Antibody Fv variants against an HPr domain-containing protein

The target was an HPr domain-containing protein from Eubacteriales.

Target sequence: MITKKMFSTINEIQQIQRLASVCPEPVGIHSEDGSIIIDAKSYIGMYAIDFRRPVCIVTESKEFHEAIRDIGKTITD

Starting Fv, with heavy chain (HC) and light chain (LC) each numbered sequentially: VH: QVQLVQSGAEVKKPGASVKVSCKASGYDILDGAIHWVRQAPGQGLEWMGRIIPEFDLIKYAPRLQDRVTMTRDTSTSTVYMELSSLRSEDTAVYYCARQPNYDGLDYWGQGTTVTVSS VL: DVVMTQSPLSLPVTLGQPASISCKSSQSLLHDSGITTLHWFQQRPGQSPRRLIYKVSNRASGVPDRFSGSGSGTDFTLKISRVEAEDVGVYYCMQMWQYPFTFGQGTRLEIK

Folding the sequences together gives this model.
């Protein structure tokens, strides 16, 4: 499952990181162009991604996708 | 110092409910999750569920999901576990435990003994 | 459910001798991220459980270096290089990979 997100605040990014740290399933974050793929559970990896652009949240966790519904803006289409 | 302090021992009759509190201090309860784990006399540990207080996000063990309710009060840094329709097999020590990240359950409450007897 | 199976369930050990506890999962705990959420807890008589080893091999703060964890996939081991009197208690492995989270049955370590 993939959810495309735009985050506008550091707090939103911190919420994603905190949620990922207690999620048992893998949570991946892909850069908009797909050139960077990180594990959301990795503190160092989170610094590698440019959150000034949209990112893709990639996980099989339905719970995770529901929890982030209201964090940042979901990019549709 | 991180501490989880639980409410006192309870004696209940079958069919009643019990609500156990777990008050956190020394950290922000919005950081991570709180789990509930029980241990029947002479038995091993059974995971009951967990709450993520920041998101009010709850997962229950399927065996208990019809009878357990977990809640939180962030203003008092407290989480609660309520077990209804009590049976004698619910006699156990009930623990809360903190999960700050994927490093497991680092701090445990002192335990709350719940005795269910006729 | 992921079933966690410990062996032995009872482990009498002579002071100063090594001890080894096996924990096997019914499903692989291998994670694409390389993180395996397999943890070990020690419960001394009359006490709450205490985190001992997290993520297979990392010692929790205050845990002596005579304790070590290893393994991958479905097979995990807790080792104590030289058992001391304070090591008496029950040891549990726990998986936090798949809901519901589950513990092994426990291994009772005692001094003979």
């Amino acid at each position: 499952m993939i959810t495309k997100k735009m985050f506008s605040t550091i707090n939103e990014i911190q919420q994603i990181q905190r949620l990922a740290s207690v999620c048992p399933e893998p949570v991946g974050i892909h850069s908009e162009d797909g050139s960077i793929i990180i594990d959301a559970k990795s503190y160092i990896g989170m610094y590698a991604i440019d959150f000034r652009r949209p990112v893709c949240i990639v996980t099989e966790s339905k719970e995770f996708h529901e929890a982030i519904r209201d964090i940042g803006k979901t990019i549709t289409d | 110092q991180v501490q989880l302090v639980q409410s006192g021992a309870e004696v209940k009759k079958p069919g009643a409910s019990v609500k156990v509190s777990c008050k956190a201090s020394g950290y922000d309860i919005l950081d991570g999750a709180i789990h509930w784990v029980r241990q029947a006399p002479g038995q091993g540990l059974e995971w009951m569920g967990r709450i993520i207080p920041e998101f009010d996000l709850i997962k229950y063990a399927p065996r208990l999901q019809d009878r357990v309710t977990m809640t939180r009060d962030t203003s008092t840094s407290t989480v609660y576990m309520e077990l209804s329709s009590l049976r004698s097999e619910d006699t156990a020590v009930y623990y809360c435990a903190r999960q700050p990240n994927y490093d497991g359950l680092d701090y445990w409450g002192q335990g709350t003994t719940v005795t269910v007897s006729s | 459910d992921v079933v966690m199976t410990q062996s032995p369930l009872s482990l009498p050990v002579t002071l100063g001798q090594p001890a080894s506890i096996s924990c096997k999962s019914s499903q692989s705990l291998l994670h694409d991220s390389g993180i395996t959420t397999l943890h070990w807890f020690q419960q001394r008589p009359g006490q709450s459980p205490r985190r001992l080893i997290y993520k297979v091999s990392n010692r929790a703060s205050g845990v002596p270096d005579r304790f070590s964890g290893s393994g991958s996939g479905t097979d995990f081991t807790l080792k104590i290089s030289r058992v001391e009197a304070e090591d008496v208690g029950v040891y549990y492995c726990m998986q936090m990979w798949q809901y519901p989270f589950t513990f092994g049955q426990g291994t009772r370590l005692e001094i003979k």

Every structure and binding outcome described here was predicted by computation, and none was measured.

The first candidate swapped F to W at LC position 101, and its predicted binding was, in short, far worse. LC F101, in CDR-L3, had rested against target P24, whereas the variant could not be placed reliably on the target. The larger indole ring may not have fitted beside the proline. The starting design remained the current lead.

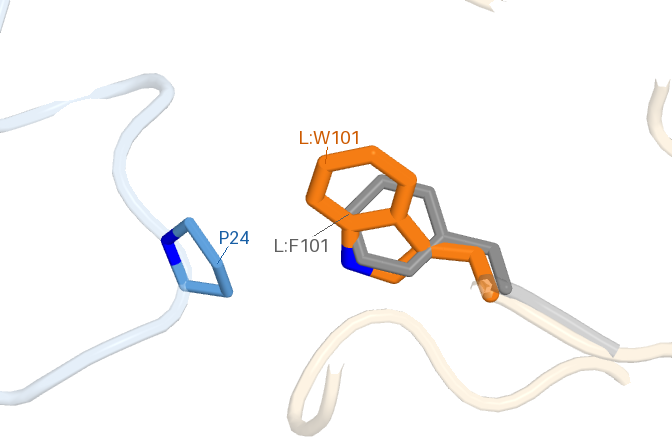
F to W at LC position 101 near target P24, overlaid on the earlier pose, with the old side chain gray, the new one orange and the target blue. Each close-up shows one of several predicted models, with close polar atoms joined by dashes; the text follows the consensus of the predictions, so the two can differ.

As a variant of the current lead, the candidate with K to N at HC position 59 and S to R at LC position 33 was predicted to be a much weaker binder. HC K59 in CDR-H2 had only grazed target E63, as LC S33 in CDR-L1 had grazed target D39. No dependable complex emerged, and such faint contacts did not explain so large a loss.

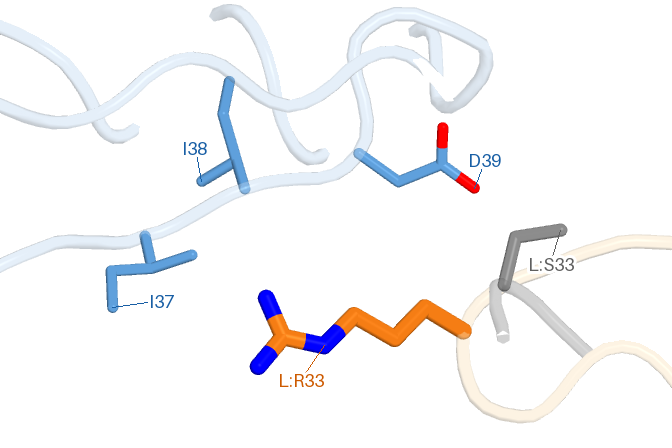
S to R at LC position 33, with target I37, I38 and D39.

When F to R at HC position 55 was combined with Y to R at HC position 102, predicted binding went down. HC F55 in CDR-H2 had lain against target Q15, L19 and I71. HC Y102 in CDR-H3 had packed against target S21 and K41 and hydrogen-bonded to the backbone of each. The variant's placement was uncertain. Arginine plausibly suited neither a largely nonpolar patch nor a site beside a lysine, although the effects could not be separated.

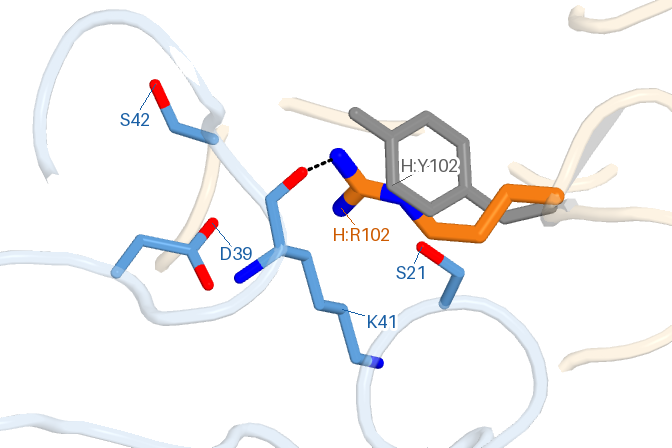
Y to R at HC position 102, with target S21, D39, K41 and S42.

Given Y to Q at HC position 102 and W to Y at LC position 97, the next candidate was expected to surpass the current lead in binding by a wide margin. HC Q102 kept the main-chain hydrogen bond with target S21 and the packing on target K41, and it bonded to that lysine's side chain where tyrosine had bonded to its backbone. In CDR-L3, LC W97 had covered target P24 and P26, while LC Y97 only brushed P24. A flexible amide may have suited the lysine better, but either swap could have produced the gain. Both were carried forward in the new lead.

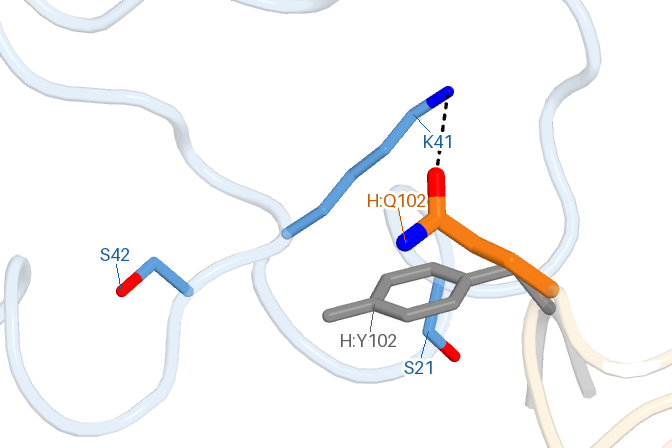
Y to Q at HC position 102, with target S21, K41 and S42.

With L to I at HC position 57 and Y to R at LC position 99, recognition of the target was predicted to deteriorate sharply. HC L57 in CDR-H2 had leaned on target E63, and LC Y99 in CDR-L3 on target P24. The variant had no well-defined binding mode. Branching nearer the backbone or trading a ring for a charge could each have disturbed that packing, and neither swap was kept.

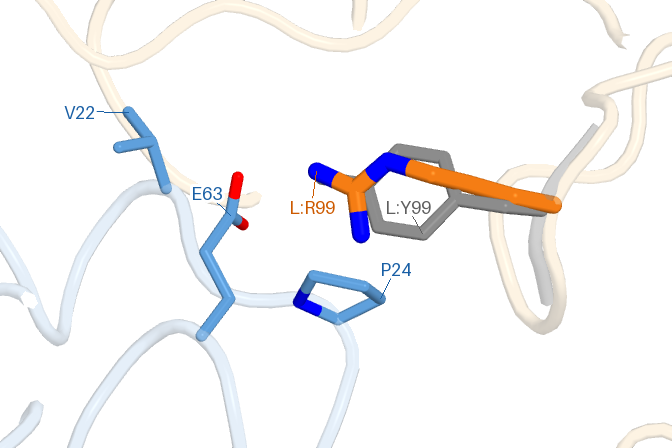
Y to R at LC position 99, overlaid on the earlier pose, with target V22, P24 and E63.

The prediction for R to S at HC position 50 could be summed up as much worse. HC R50 in CDR-H2 had formed a salt bridge with target E63, and with serine no trustworthy pose was found. Serine is short and uncharged, so this single swap suggested that the charge pair helped anchor the Fv. Arginine was retained.

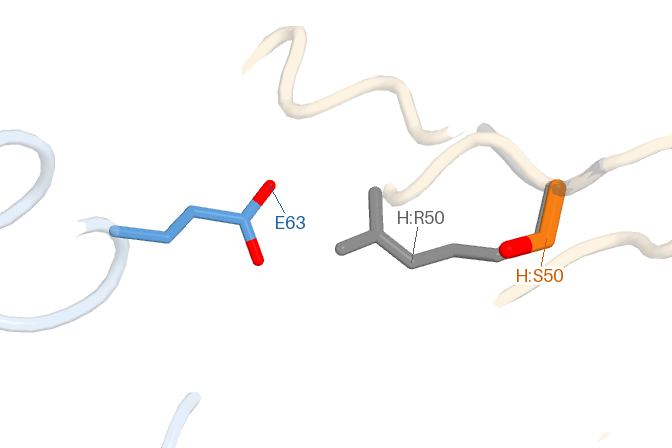
R to S at HC position 50, overlaid on the earlier pose, with target E63.

Relative to the current lead, K to Q at HC position 59 gave a weaker predicted binder. Both side chains made only marginal contact with target E63, so direct contacts did not account for the difference. Lysine may have contributed a longer-range attraction to the glutamate that a neutral amide lacked.

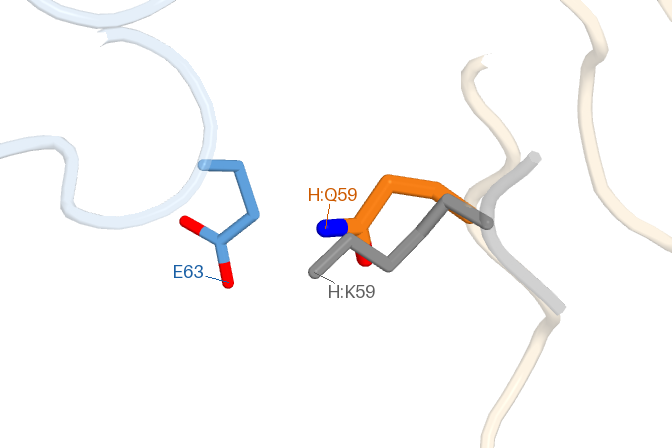
K to Q at HC position 59, with target E63.

Once F to I at HC position 55 and Q to E at HC position 102 were made, modelled binding fell steeply. HC I55 still met target L19 and reached A67, but it lost target Q15 and I71. HC E102 kept only the main-chain bond with target S21 and no longer engaged target K41, despite their opposite charges. Elsewhere, HC D31 gained a salt bridge with target R18 and HC E54 a hydrogen bond to target Q15. These additions apparently did not make up for the losses.

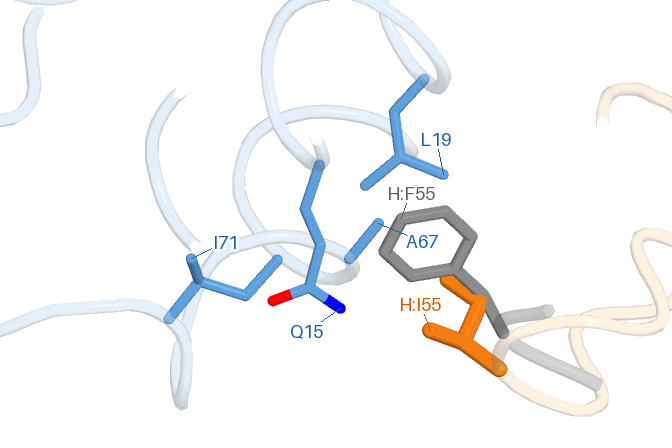
F to I at HC position 55, with target Q15, L19, A67 and I71.

Given F to A at LC position 101, the candidate was expected to fall short of the current lead in binding. The phenyl ring had packed against target P24, whereas alanine made no lasting contact with the target. A methyl group was probably too short to reach the proline.

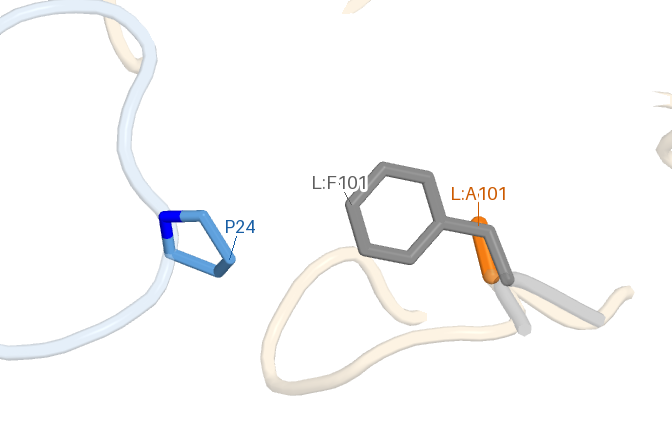
F to A at LC position 101, with target P24.

After a swap of Q to L at HC position 99, predicted recognition deteriorated greatly. HC Q99 in CDR-H3 had sat against target V22, but leucine held no consistent contact and the Fv shifted. HC D31 and HC R50 gained salt bridges with target R18 and E25, respectively, and HC H35 met target P24. Meanwhile, HC F55 left target Q15 and I71, and HC L57 left target E63. Glutamine thus seemed to help set the orientation of the Fv, even though its neighbor on the target was nonpolar.

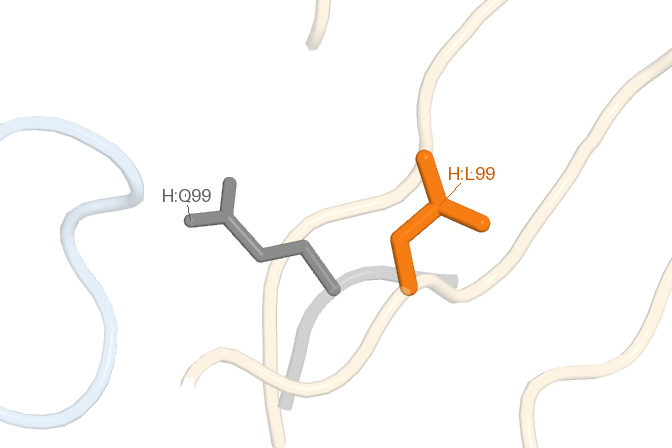
Q to L at HC position 99, with the earlier binder overlaid on the new pose and no target residue near enough to draw.

For F to D at LC position 101, the computed verdict was, briefly, far worse. The ring that had met target P24 was gone, and the complex could not be modelled with confidence. A carboxylate is costly to bury against a nonpolar proline. Since tryptophan and alanine had also fared worse, the site appeared to need a hydrophobic group of about phenylalanine's size.

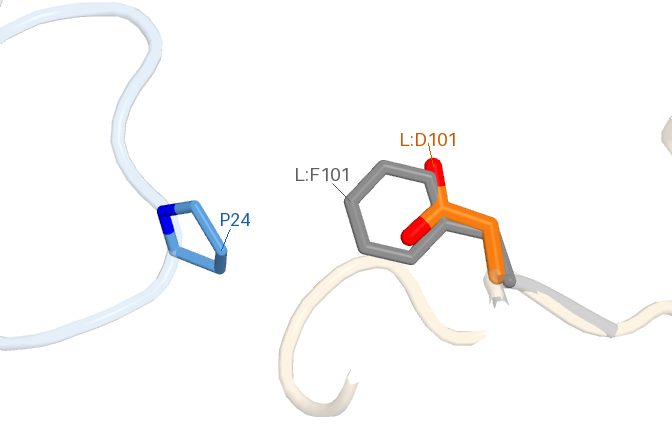
F to D at LC position 101, overlaid on the earlier pose, with target P24.

As a variant of the current lead, the candidate carrying F to S at HC position 55 and H to V at LC position 31 was a far weaker binder in the prediction. HC F55 had covered target Q15, L19 and I71. LC H31 in CDR-L1 had hydrogen-bonded to the backbone of target P24 and rested on target P26. No settled pose remained. Serine offers little nonpolar surface and valine's side chain cannot hydrogen-bond, so either swap could have been responsible.

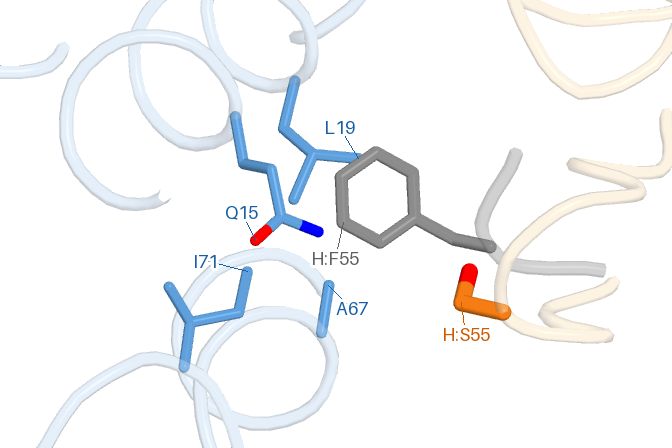
F to S at HC position 55, with target Q15, L19, A67 and I71.

When L to V at HC position 57 was paired with Y to F at LC position 99, computed binding dropped a long way. HC V57 kept the contact with target E63 and added A67, while LC F99 lay against target P24 as tyrosine had. The contacts therefore left the result unexplained, and two conservative swaps proved costly together.

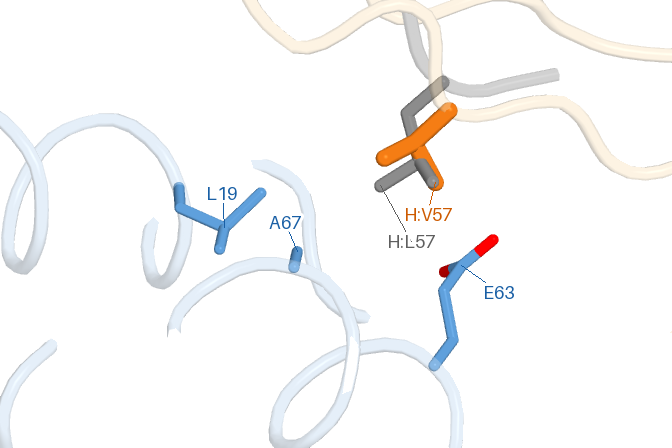
L to V at HC position 57, with target L19, E63 and A67.

Given L to F at HC position 57 and Y to V at LC position 97, the candidate was expected to bind far less well than the current lead. HC L57 had adjoined target E63, and LC Y97 had only skimmed target P24. The variant found no convincing position on the target. Crowding by the phenyl ring was one possibility, but HC position 57 had never been changed alone.

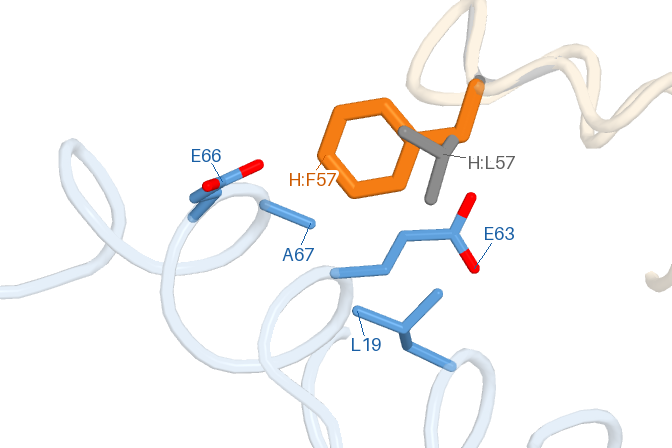
L to F at HC position 57, overlaid on the earlier pose, with target L19, E63, E66 and A67.

With E to Y at HC position 54 and Q to W at HC position 102, recognition was predicted to worsen severely. HC E54 in CDR-H2 had formed a salt bridge with target R18, and HC Q102 had hydrogen-bonded to target S21 and K41. The new arrangement was too uncertain to assign contacts. Tyrosine removed the charge that paired with the arginine, and tryptophan replaced a slim amide with a bulky ring, either of which may have mattered.

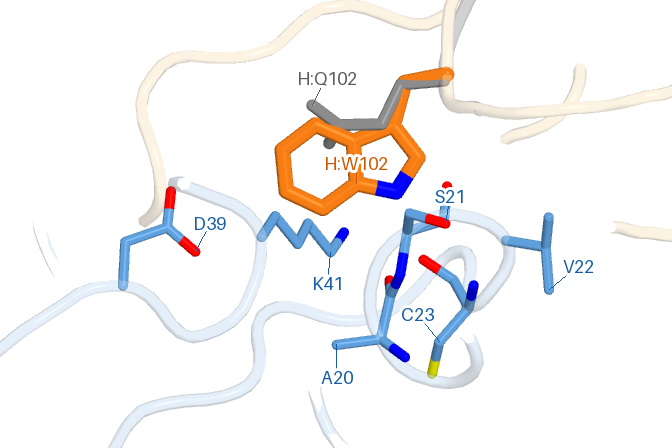
Q to W at HC position 102, overlaid on the earlier pose, with target residues including S21, C23 and K41.

In a word, the prediction for Y to E at LC position 99 was worse. Tyrosine had packed against target P24, whereas glutamate lay against the like-charged target E25. The Fv moved, with HC F55 leaving target Q15 and I71 for V22. HC Q99 in turn left target V22 to pack against P24 and bond to its backbone. Charge repulsion and loss of the ring probably both contributed, and the current lead stood.

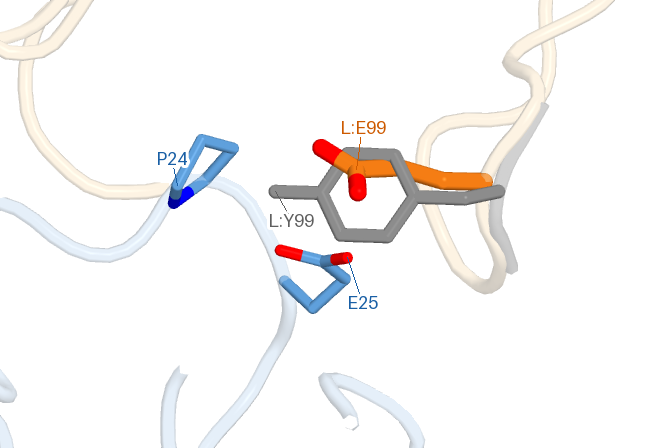
Y to E at LC position 99, with the earlier binder overlaid on the new pose beside target P24 and E25.

Compared with the current lead, the candidate with P to L at HC position 100 and Q to G at LC position 98 was a stronger predicted binder. HC L100 in CDR-H3, like the proline, only grazed target S21 and V22, and LC position 98 in CDR-L3 had no stable contact before or after. Elsewhere, HC A33 gained packing against target V22, as did HC L57 against target A67. HC Q102 now bonded to the backbone of target S21 through its side chain in place of its main chain. Removing a proline and adding a glycine both give loops more freedom, so the benefit may have been indirect. This candidate became the current lead.

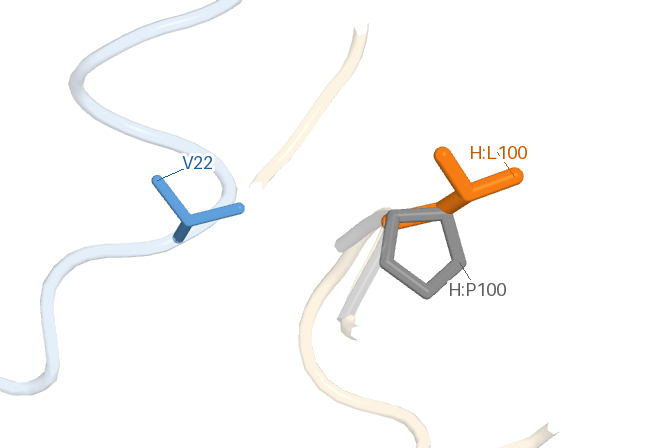
P to L at HC position 100, with target V22.

When S to D at LC position 33 was made, predicted binding went up. Serine had scarcely reached target D39, whereas aspartate packed against target P26. The contact between HC A33 and target V22 was lost. The added packing may have helped, as may a negative charge in the vicinity of target K41, although no salt bridge formed. The swap was carried forward.

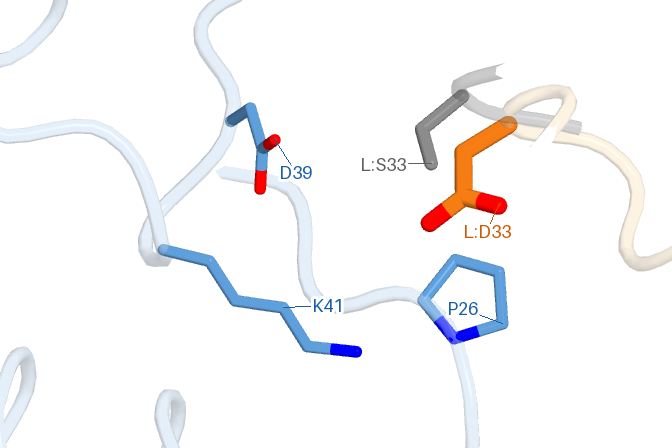
S to D at LC position 33, with target P26, D39 and K41.

The best design overall combined Y to Q at HC position 102, P to L at HC position 100, W to Y at LC position 97, Q to G at LC position 98 and S to D at LC position 33. It was predicted to bind far better than the start, and its interface was modelled with confidence.

Final Fv: VH: QVQLVQSGAEVKKPGASVKVSCKASGYDILDGAIHWVRQAPGQGLEWMGRIIPEFDLIKYAPRLQDRVTMTRDTSTSTVYMELSSLRSEDTAVYYCARQLNQDGLDYWGQGTTVTVSS VL: DVVMTQSPLSLPVTLGQPASISCKSSQSLLHDDGITTLHWFQQRPGQSPRRLIYKVSNRASGVPDRFSGSGSGTDFTLKISRVEAEDVGVYYCMQMYGYPFTFGQGTRLEIK

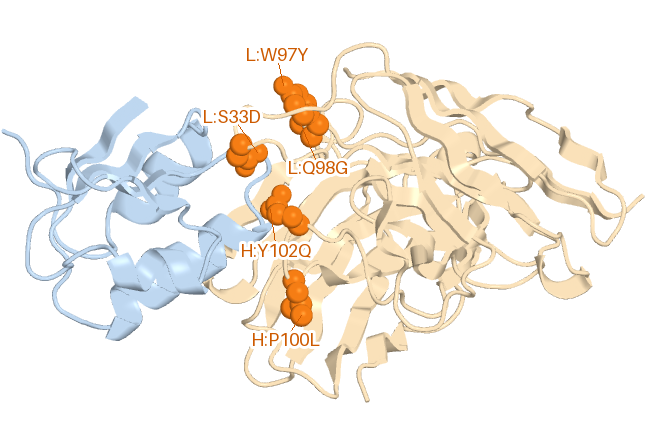
The whole final complex, with the target pale blue, the binder pale orange and side chains that differ from the start as orange spheres.

Taken together, the predictions favored a CDR-H2 with complementary charges, HC R50 for target E63 and HC E54 for target R18, and with lysine kept at HC position 59. Nonpolar side chains lay alongside: HC I52 on target V22, aromatic HC F55 over target Q15, L19 and I71, and HC L57 against target E63 and A67. In CDR-H3 they favored neutral amides, with HC Q99 on target V22 and HC Q102 bonding to the backbone of target S21 and C23 while resting on K41. The target's loop at P24 and P26 was best met by the rings of LC H31, LC Y99 and LC F101, together with LC D33. HC L100 and LC G98 were favored as a pair, as were HC Q102 and LC Y97.

Support was clearest at HC positions 50, 59 and 99 and LC positions 33, 99 and 101, each of which was changed alone. The predictions argued against removing positive charge near target E63, placing an acid at LC position 99 beside target E25, resizing or charging LC F101, and trading the established orientation for new contacts elsewhere.